User: What surface does the binder cover on its target, a putative bacterial iron-only hydrogenase system regulator? Here are the sequences.

Target: MNESQIRLLGVLIKQRQNVATQVQELLTRYGCSIKTRLGMHEATDDRCAPHGLIILELTGASEDMLKLESELNALPGVDAKNITFDL

Starting binder: MTKEEIIEILRESDAFDEDMEPYLKYAKLKTIKDGKYYIYILSFIFKNPNSGKKTTEVYFVYRKKIN

The predicted pose of the binder on its target:
């Protein structure tokens, strides 16, 4: 019985993709699975920033976490990678 | 930089969710000077509409090099 894991999801959103709304809709759909959102941004460039980075700390059922990762990776210009630690 | 300036940077970033907007007035800003950088950490809690009463902790980190 695996009762605890620490699971993080790194979400890279590449420039030239108009997908930010679709990413937010997925994060809303899986909102019960998201404990912490960490957004990172470096130094002011104009409106065409090269990429966006979101780090998610996930909680809850593993199958919802895997679905979120899979759906994020299905979006053009989005690359999601996980880090999972068993406790 | 001011809290309002960091909030505007968040709004323009890929990390922003429009459901966060009502919670931004409660946000806290921490500023750290680390060597040649200012690091701005904006933090708040918002309630995702699909999460019932569960809240999500948000941290937004903006790093700026000192000239």
């Amino acid at each position: 019985m695996n009762e605890s894991q620490i699971r993080l999801l790194g979400v890279l959103i590449k420039q030239r993709q108009n997908v930010a709304t679709q990413v937010q809709e997925l994060l809303t759909r899986y909102g019960c699975s998201i404990k912490t959102r960490l957004g990172m941004h470096e130094a002011t460039d104009d409106r065409c920033a090269p990429h966006g980075l979101i780090i998610l700390e996930l909680t809850g059922a593993s199958e919802d976490m895997l679905k979120l990762e899979s759906e994020l990776n299905a979006l053009p210009g989005v690359d999601a990678k996980n880090i999972t630690f068993d406790l | 930089m001011t809290k309002e300036e960091i909030i505007e940077i968040l709004r323009e970033s890929d990390a922003f969710d429009e459901d966060m907007e009502p919670y931004l007035k409660y946000a806290k800003l921490k500023t750290i000077k680390d060597g040649k950088y200012y690091i701005y950490i904006l933090s708040f809690i918002f309630k995702n509409p699909n999460s019932g009463k569960k809240t999500t902790e948000v941290y937004f980190v903006y790093r700026k090099k000192i000239n």

Reply: It covers an exposed strand, roughly target Lys35 to Ala43, and the neighboring helix bearing Gln24, Thr28 and Cys32. The binder's third strand pairs with that strand, while its loops reach the helix. All structures and binding effects here come from computation, not measurement. Each step is compared with the baseline, the best design so far.

User: The first step edits the binder with Ala15Ser, Asp19His and Val58Asn. Loop residue Ala15 grazes target Gln24, Arg37, Gly39 and Ile54, helical Asp19 brushes Thr28, and strand residue Val58 skims Arg37. Are these gain-of-affinity substitutions?

Reply: Yes, predicted affinity improves, and all three enter the baseline. Ser15 makes a backbone hydrogen bond with target Arg37, while His19 and Asn58 remain marginal. That bond may anchor the loop, though no single edit can take the credit.

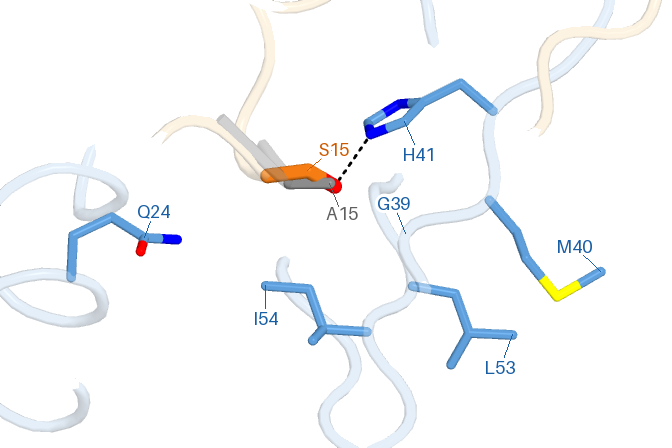
Ala15Ser near target Gln24, Gly39 and His41, with the old side chain gray, the new one orange and target residues blue. These views use one predicted model apiece and draw its polar contacts as dashes; the text counts only contacts that most of the models share.

User: Take Asp17Pro and Arg63Lys. Loop residue Asp17 hydrogen-bonds to target Thr28 and forms a salt bridge with Arg37; strand residue Arg63 forms one with Glu42. Is this variant a stronger binder?

Reply: No, it's predicted to be weaker, with no reliable placement on the target. Proline cannot replace aspartate's polar bonds, and lysine, though positive, may fit target Glu42 less well.

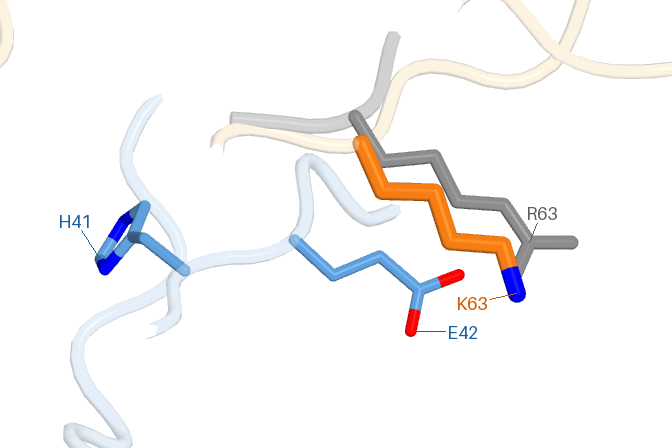
Arg63Lys beside target His41 and Glu42.

User: Ser15 bonds to target Arg37, strand residue Tyr62 rests against target His41, and Lys64 has no steady partner. What happens to binding with Ser15Val, Tyr62Glu and Lys64Tyr?

Reply: Predicted binding deteriorates, and the arrangement becomes uncertain. Branched valine may crowd the loop, or Glu62 may bring unwelcome charge near target Glu42.

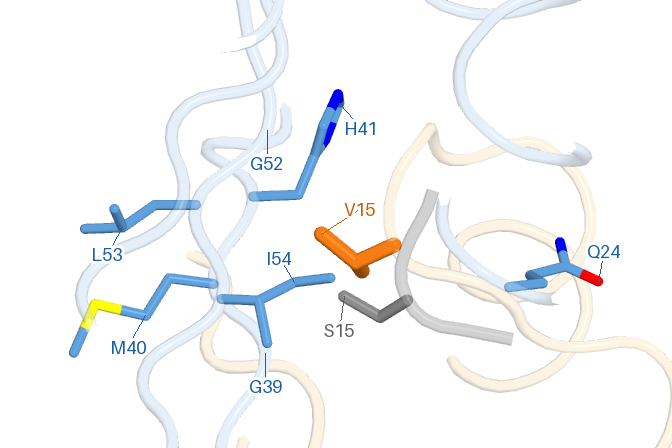
Ser15Val near target Gln24, Gly39, His41 and Ile54.

User: Helical Met20 grazes target Arg37, and loop residue Ser51 hydrogen-bonds to target Gly31's backbone. Do Met20Lys and Ser51Asp gain affinity?

Reply: No, predicted affinity falls sharply, and no dependable pose emerges. Lysine might repel target Arg37, while aspartate lacks serine's hydrogen-bond donor.

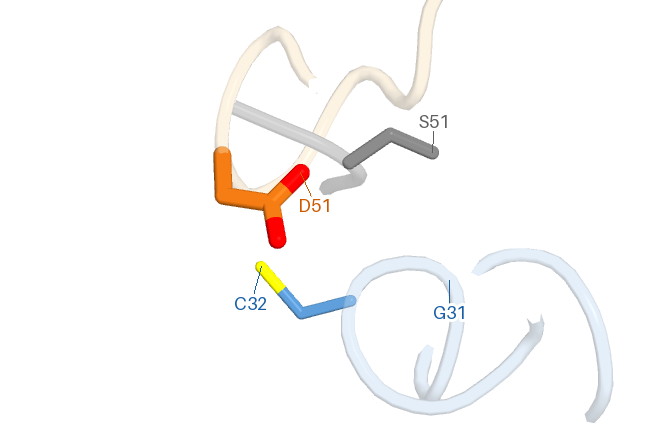
Ser51Asp, overlaid on the earlier design's pose, beside target Gly31 and Cys32.

User: Loop residue Phe16 brushes target Gln24, and strand residue Phe60 lies against target Gly39 and His41. Do Phe16Leu and Phe60Tyr make a stronger binder?

Reply: No, a weaker one in the predictions. Leu16 stays peripheral, but Tyr60 leaves target His41, and binder Asp14 and Asp17 lose contacts too. The added hydroxyl may displace a well-seated ring.

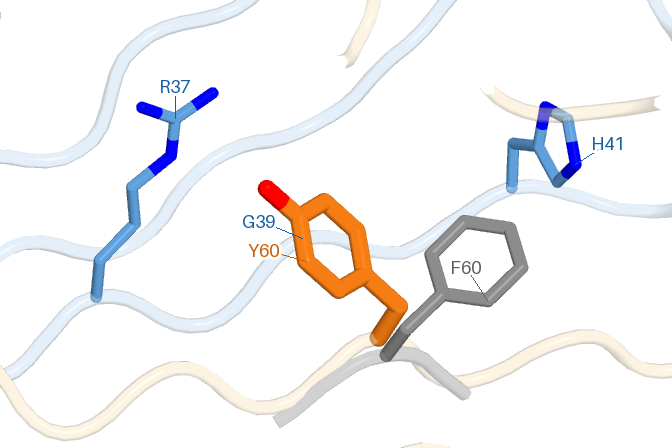
Phe60Tyr with target Arg37, Gly39 and His41.

User: What happens with Ser15Glu and Met20Gln, given Ser15's backbone bond to target Arg37 and Met20's light touch there?

Reply: Binding is expected to deteriorate. Gln20 remains marginal, while Glu15 keeps the backbone bond, hydrogen-bonds to target His41 and touches Gly39, Gly52 and Ile54. However, binder Asp17 loses its bond to target Thr28, and binder Phe46 and Thr56 stop packing against Arg37. Fitting the longer side chain may cost more than it brings.

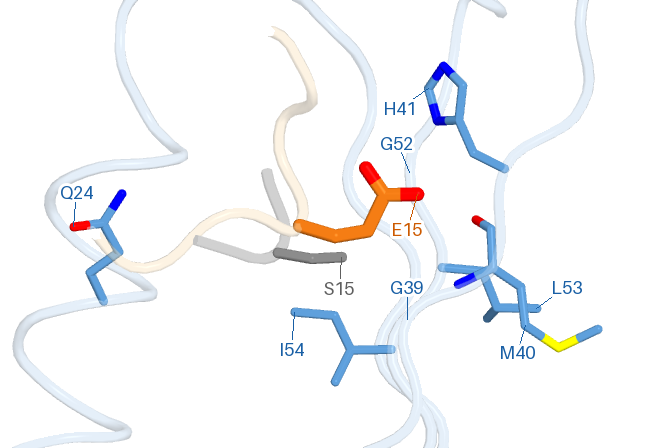
Ser15Glu among target Gly39, His41, Gly52 and Ile54.

User: Asp17 engages target Thr28 and Arg37, while Glu57 pairs through its backbone with target Lys35 and Arg37. Are Asp17Asn and Glu57Thr gain-of-affinity substitutions?

Reply: Yes, computed affinity improves, and both are kept. Asn17 gives up the salt bridge but hydrogen-bonds to target Gln24 and Thr28, and Thr57 preserves the pairing. An amide that both donates and accepts may suit this polar helix, and threonine generally favors strands.

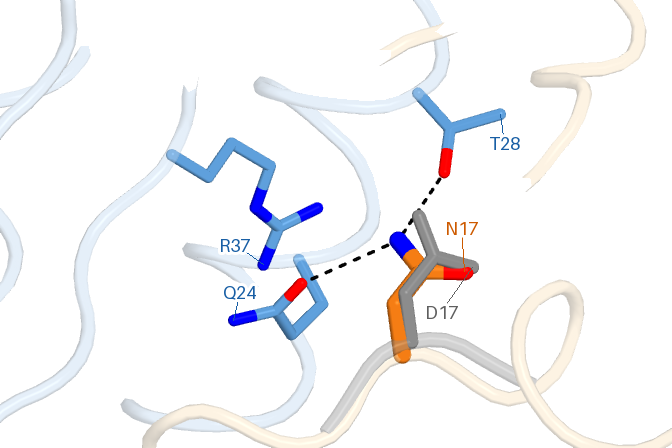
Asp17Asn with target Gln24, Thr28 and Arg37.

User: Met20 still skims target Arg37, and Arg63 has its salt bridge to target Glu42. Is the Met20Gln, Arg63Glu variant a stronger binder?

Reply: No, it's predicted to be much weaker, without a trustworthy pose. Glu63 probably turns attraction to target Glu42 into repulsion, although Gln20 may contribute.

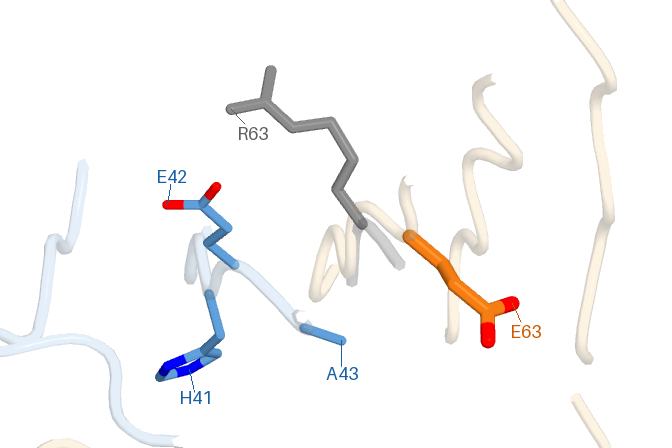
Arg63Glu near target His41, Glu42 and Ala43.

User: Loop residue Asn48 touches target Thr28 and Gly31, and Tyr62 covers target His41 and Ala43. What happens with Asn48Gly and Tyr62Leu?

Reply: Predicted binding improves, so both join the baseline. Leu62 retains tyrosine's partners. Gly48 has no steady contact, but binder Asn50 gains a backbone bond with target Cys32. Glycine may let the loop settle, and an aromatic ring seems unnecessary at 62.

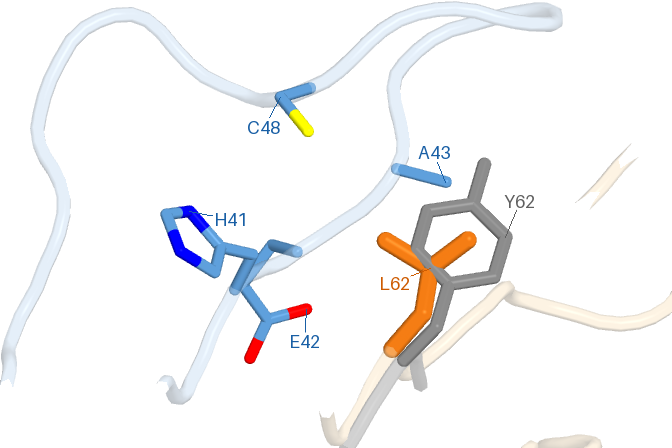
Tyr62Leu with target His41, Glu42, Ala43 and Cys48.

User: Phe60 meets target His41; Val61 touches target Met40 and pairs with the Gly39 and His41 backbone. Do Phe60Gln and Val61Thr gain affinity?

Reply: No, modelled affinity drops steeply. The pairing survives, Gln60 hydrogen-bonds to target His41, and Thr61 adds a bond to Gly39's backbone. Yet packing against His41 and Met40 disappears, suggesting that polar bonds cannot replace hydrophobic cover here.

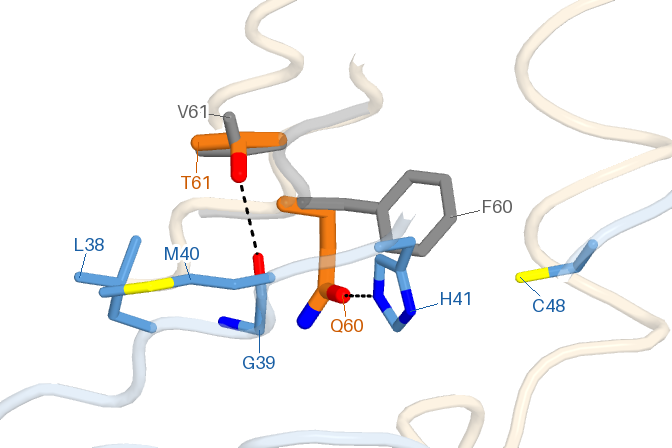
Phe60Gln and Val61Thr along target Leu38 through His41.

User: Strand residue Thr56 bonds to target Ile34's backbone and touches Thr36 and Arg37, which Asn58 grazes. Do Thr56Asp and Asn58Asp make a stronger binder?

Reply: No, a far weaker one is predicted. Asp56 forms a salt bridge with target Arg37, and Asp58 lies against that arginine. But the Ile34 bond goes, as does binder Ser15's bond to Arg37. Threonine's hydroxyl and strand-friendly shape may matter more than charge pairing.

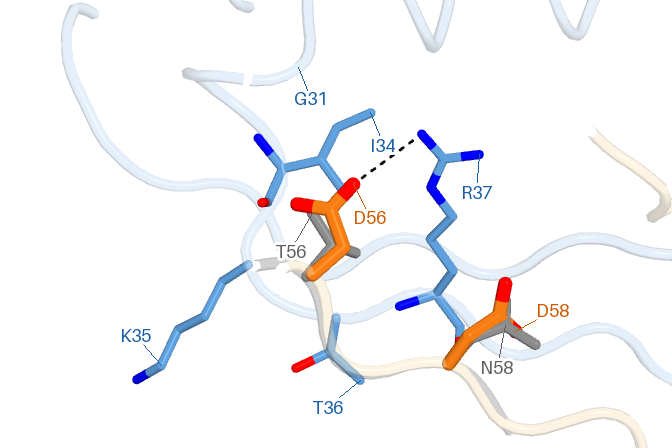
Thr56Asp and Asn58Asp beside target Ile34 through Arg37.

User: In the loop, Pro49 touches target Thr28, while Asn50 contacts Arg29 and bonds to the Thr28 and Cys32 backbone. What happens with Pro49Asn and Asn50Gln?

Reply: Predicted binding stays about level, and the baseline stands. Asn49 meets target Gly31 and Cys32, while Gln50 touches Thr28 and Arg29 without the hydrogen bonds. New packing may offset the loss.

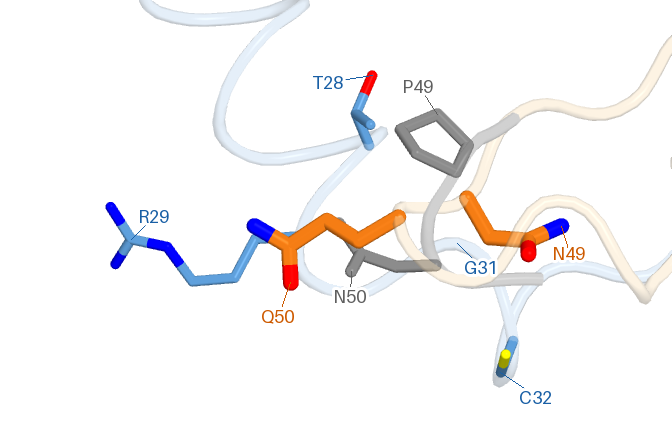
Pro49Asn and Asn50Gln with target Thr28, Arg29, Gly31 and Cys32.

User: Phe46, on the second strand, leans against target Arg37, and Asn58 just reaches it. Are Phe46Met and Asn58Glu gain-of-affinity substitutions?

Reply: No, they reduce predicted affinity. Glu58 forms a salt bridge with target Arg37, but Met46 has no steady contact, and binder Ser15 and Thr56 lose their hold on the arginine. Again, an added acid appears not to repay the disruption around it.

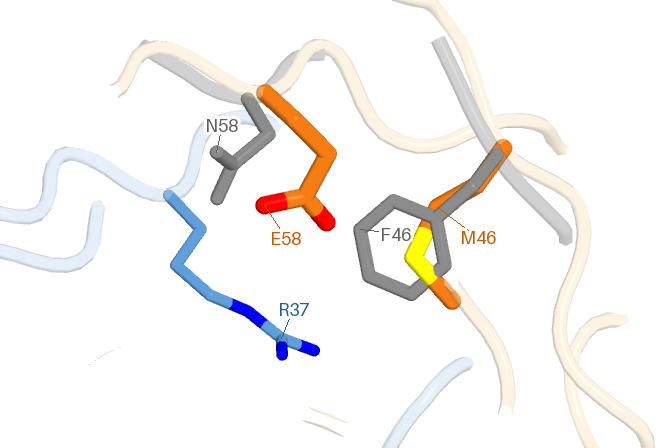
Phe46Met and Asn58Glu around target Arg37.

User: Helical Ile9 brushes target Asp46 and Cys48, loop residue Lys54 grazes target Cys32 and Thr59, and Arg63 engages target Glu42. Is the Ile9Leu, Lys54Pro, Arg63Ile variant a stronger binder?

Reply: No, it's modelled as weaker. Leu9 stays marginal and Pro54 loses touch. Ile63 keeps the backbone bonds to target His41 and Ala43 but forfeits the salt bridge, a plausible source of the decline.

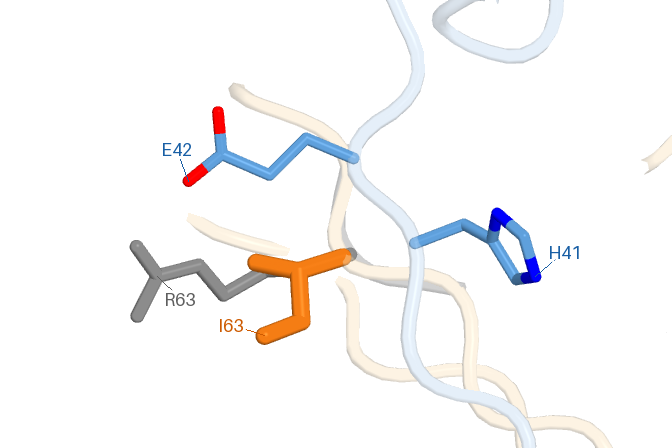
Arg63Ile beside target His41 and Glu42.

User: Phe16 skims target Gln24, His19 now rests against target Thr28, and Asn50 bonds to the Thr28 and Cys32 backbone. What happens with Phe16Ile, His19Phe and Asn50Ser?

Reply: Binding is predicted to deteriorate. Phe19 keeps its contact, but Ile16 has no steady partner and Ser50 only brushes the helix. Binder Ser15 and Asn17 also lose bonds to target His41 and Gln24's backbone. Both loops may sit less snugly, with serine supplying neither asparagine's bonds nor glutamine's packing.

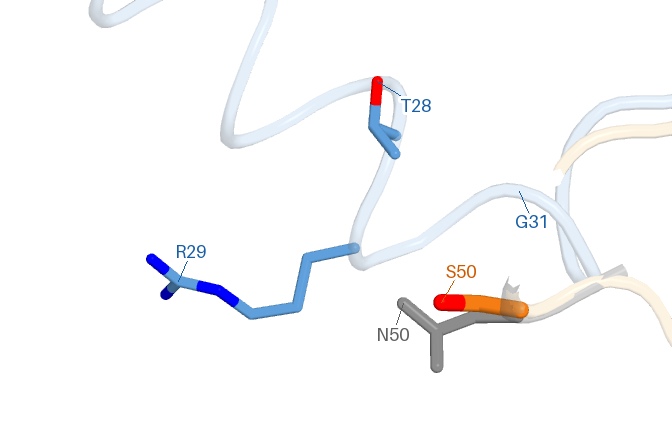
Asn50Ser near target Thr28, Arg29 and Gly31.

User: Ile9 lightly touches target Asp46 and Cys48, as Phe16 does target Gln24. Do Ile9Val and Phe16Tyr gain affinity?

Reply: No, predicted affinity is essentially unchanged, and neither is kept from this step. Val9 grazes target Cys48 and Tyr16 grazes Gln24, consistent with conservative changes at the rim.

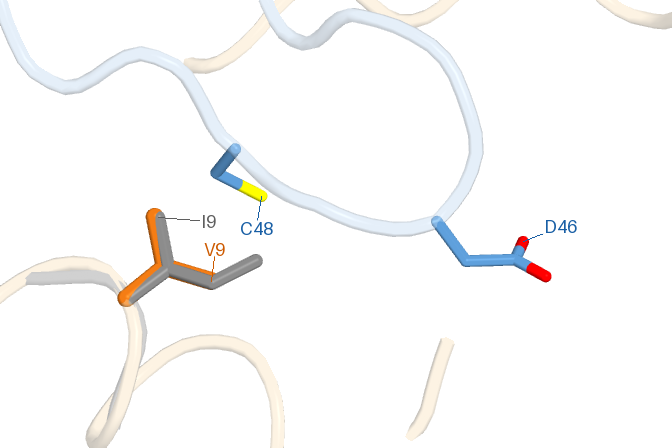
Ile9Val near target Asp46 and Cys48.

User: Take Phe16Tyr with Lys54Val, where Phe16 brushes target Gln24 and Lys54 skims target Cys32 and Thr59. Is this a stronger binder?

Reply: Yes, stronger in the predictions, and both are kept. Tyr16 remains peripheral, while Val54 nestles against target Cys32, although binder Asn50 loses its bond to Thr28's backbone. Since Tyr16 brought no gain alongside Val9, valine's hydrophobic fit at 54 is the likelier explanation.

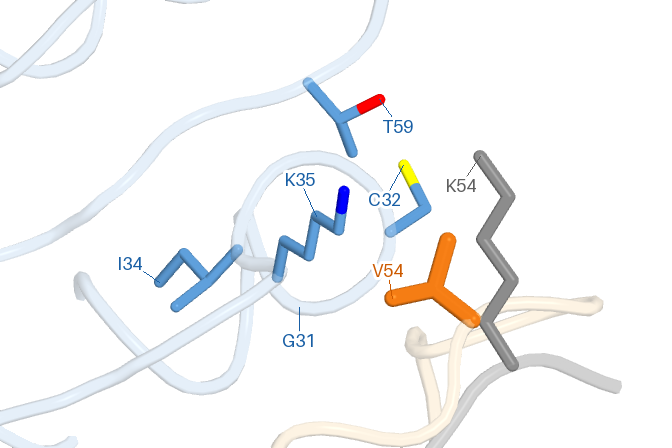
Lys54Val near target Cys32, Ile34 and Thr59.

User: Which design is best overall?

Reply: That one, with a confidently modelled interface and far better predicted binding than the start. It carries Ala15Ser, Phe16Tyr, Asp17Asn, Asp19His, Asn48Gly, Lys54Val, Glu57Thr, Val58Asn and Tyr62Leu.

Final binder: MTKEEIIEILRESDSYNEHMEPYLKYAKLKTIKDGKYYIYILSFIFKGPNSGKVTTTNYFVLRKKIN

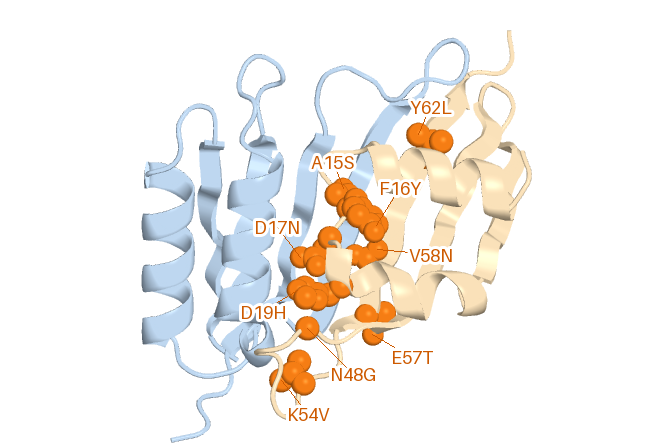
The final complex, with the target pale blue, the binder pale orange and side chains that differ from the start as orange spheres.

User: What does this target want from a binder?

Reply: The predictions favor backbone pairing from binder positions 57, 59, 61 and 63 along target Lys35 to Ala43. Binder Thr56 secures one end at target Ile34, and Arg63 the other at target Glu42. Hydrophobic binder residues supply the cover: Phe60 and Leu62 at target His41, Val61 at Met40, Phe46 at Arg37 and Val54 at Cys32.

In the binder's loops, they favor small, polar Ser15 near target Arg37 and His41, neutral Asn17 for target Gln24 and Thr28, and flexible Gly48. Because edits came in groups, these individual preferences are inferences.

They disfavor acids at binder 56 or 58 despite the nearby arginine, polar replacements at 60 and 61, larger residues at 15, and giving up Met20 or Arg63. New salt bridges and hydrogen bonds do not appear worth the loss of established packing.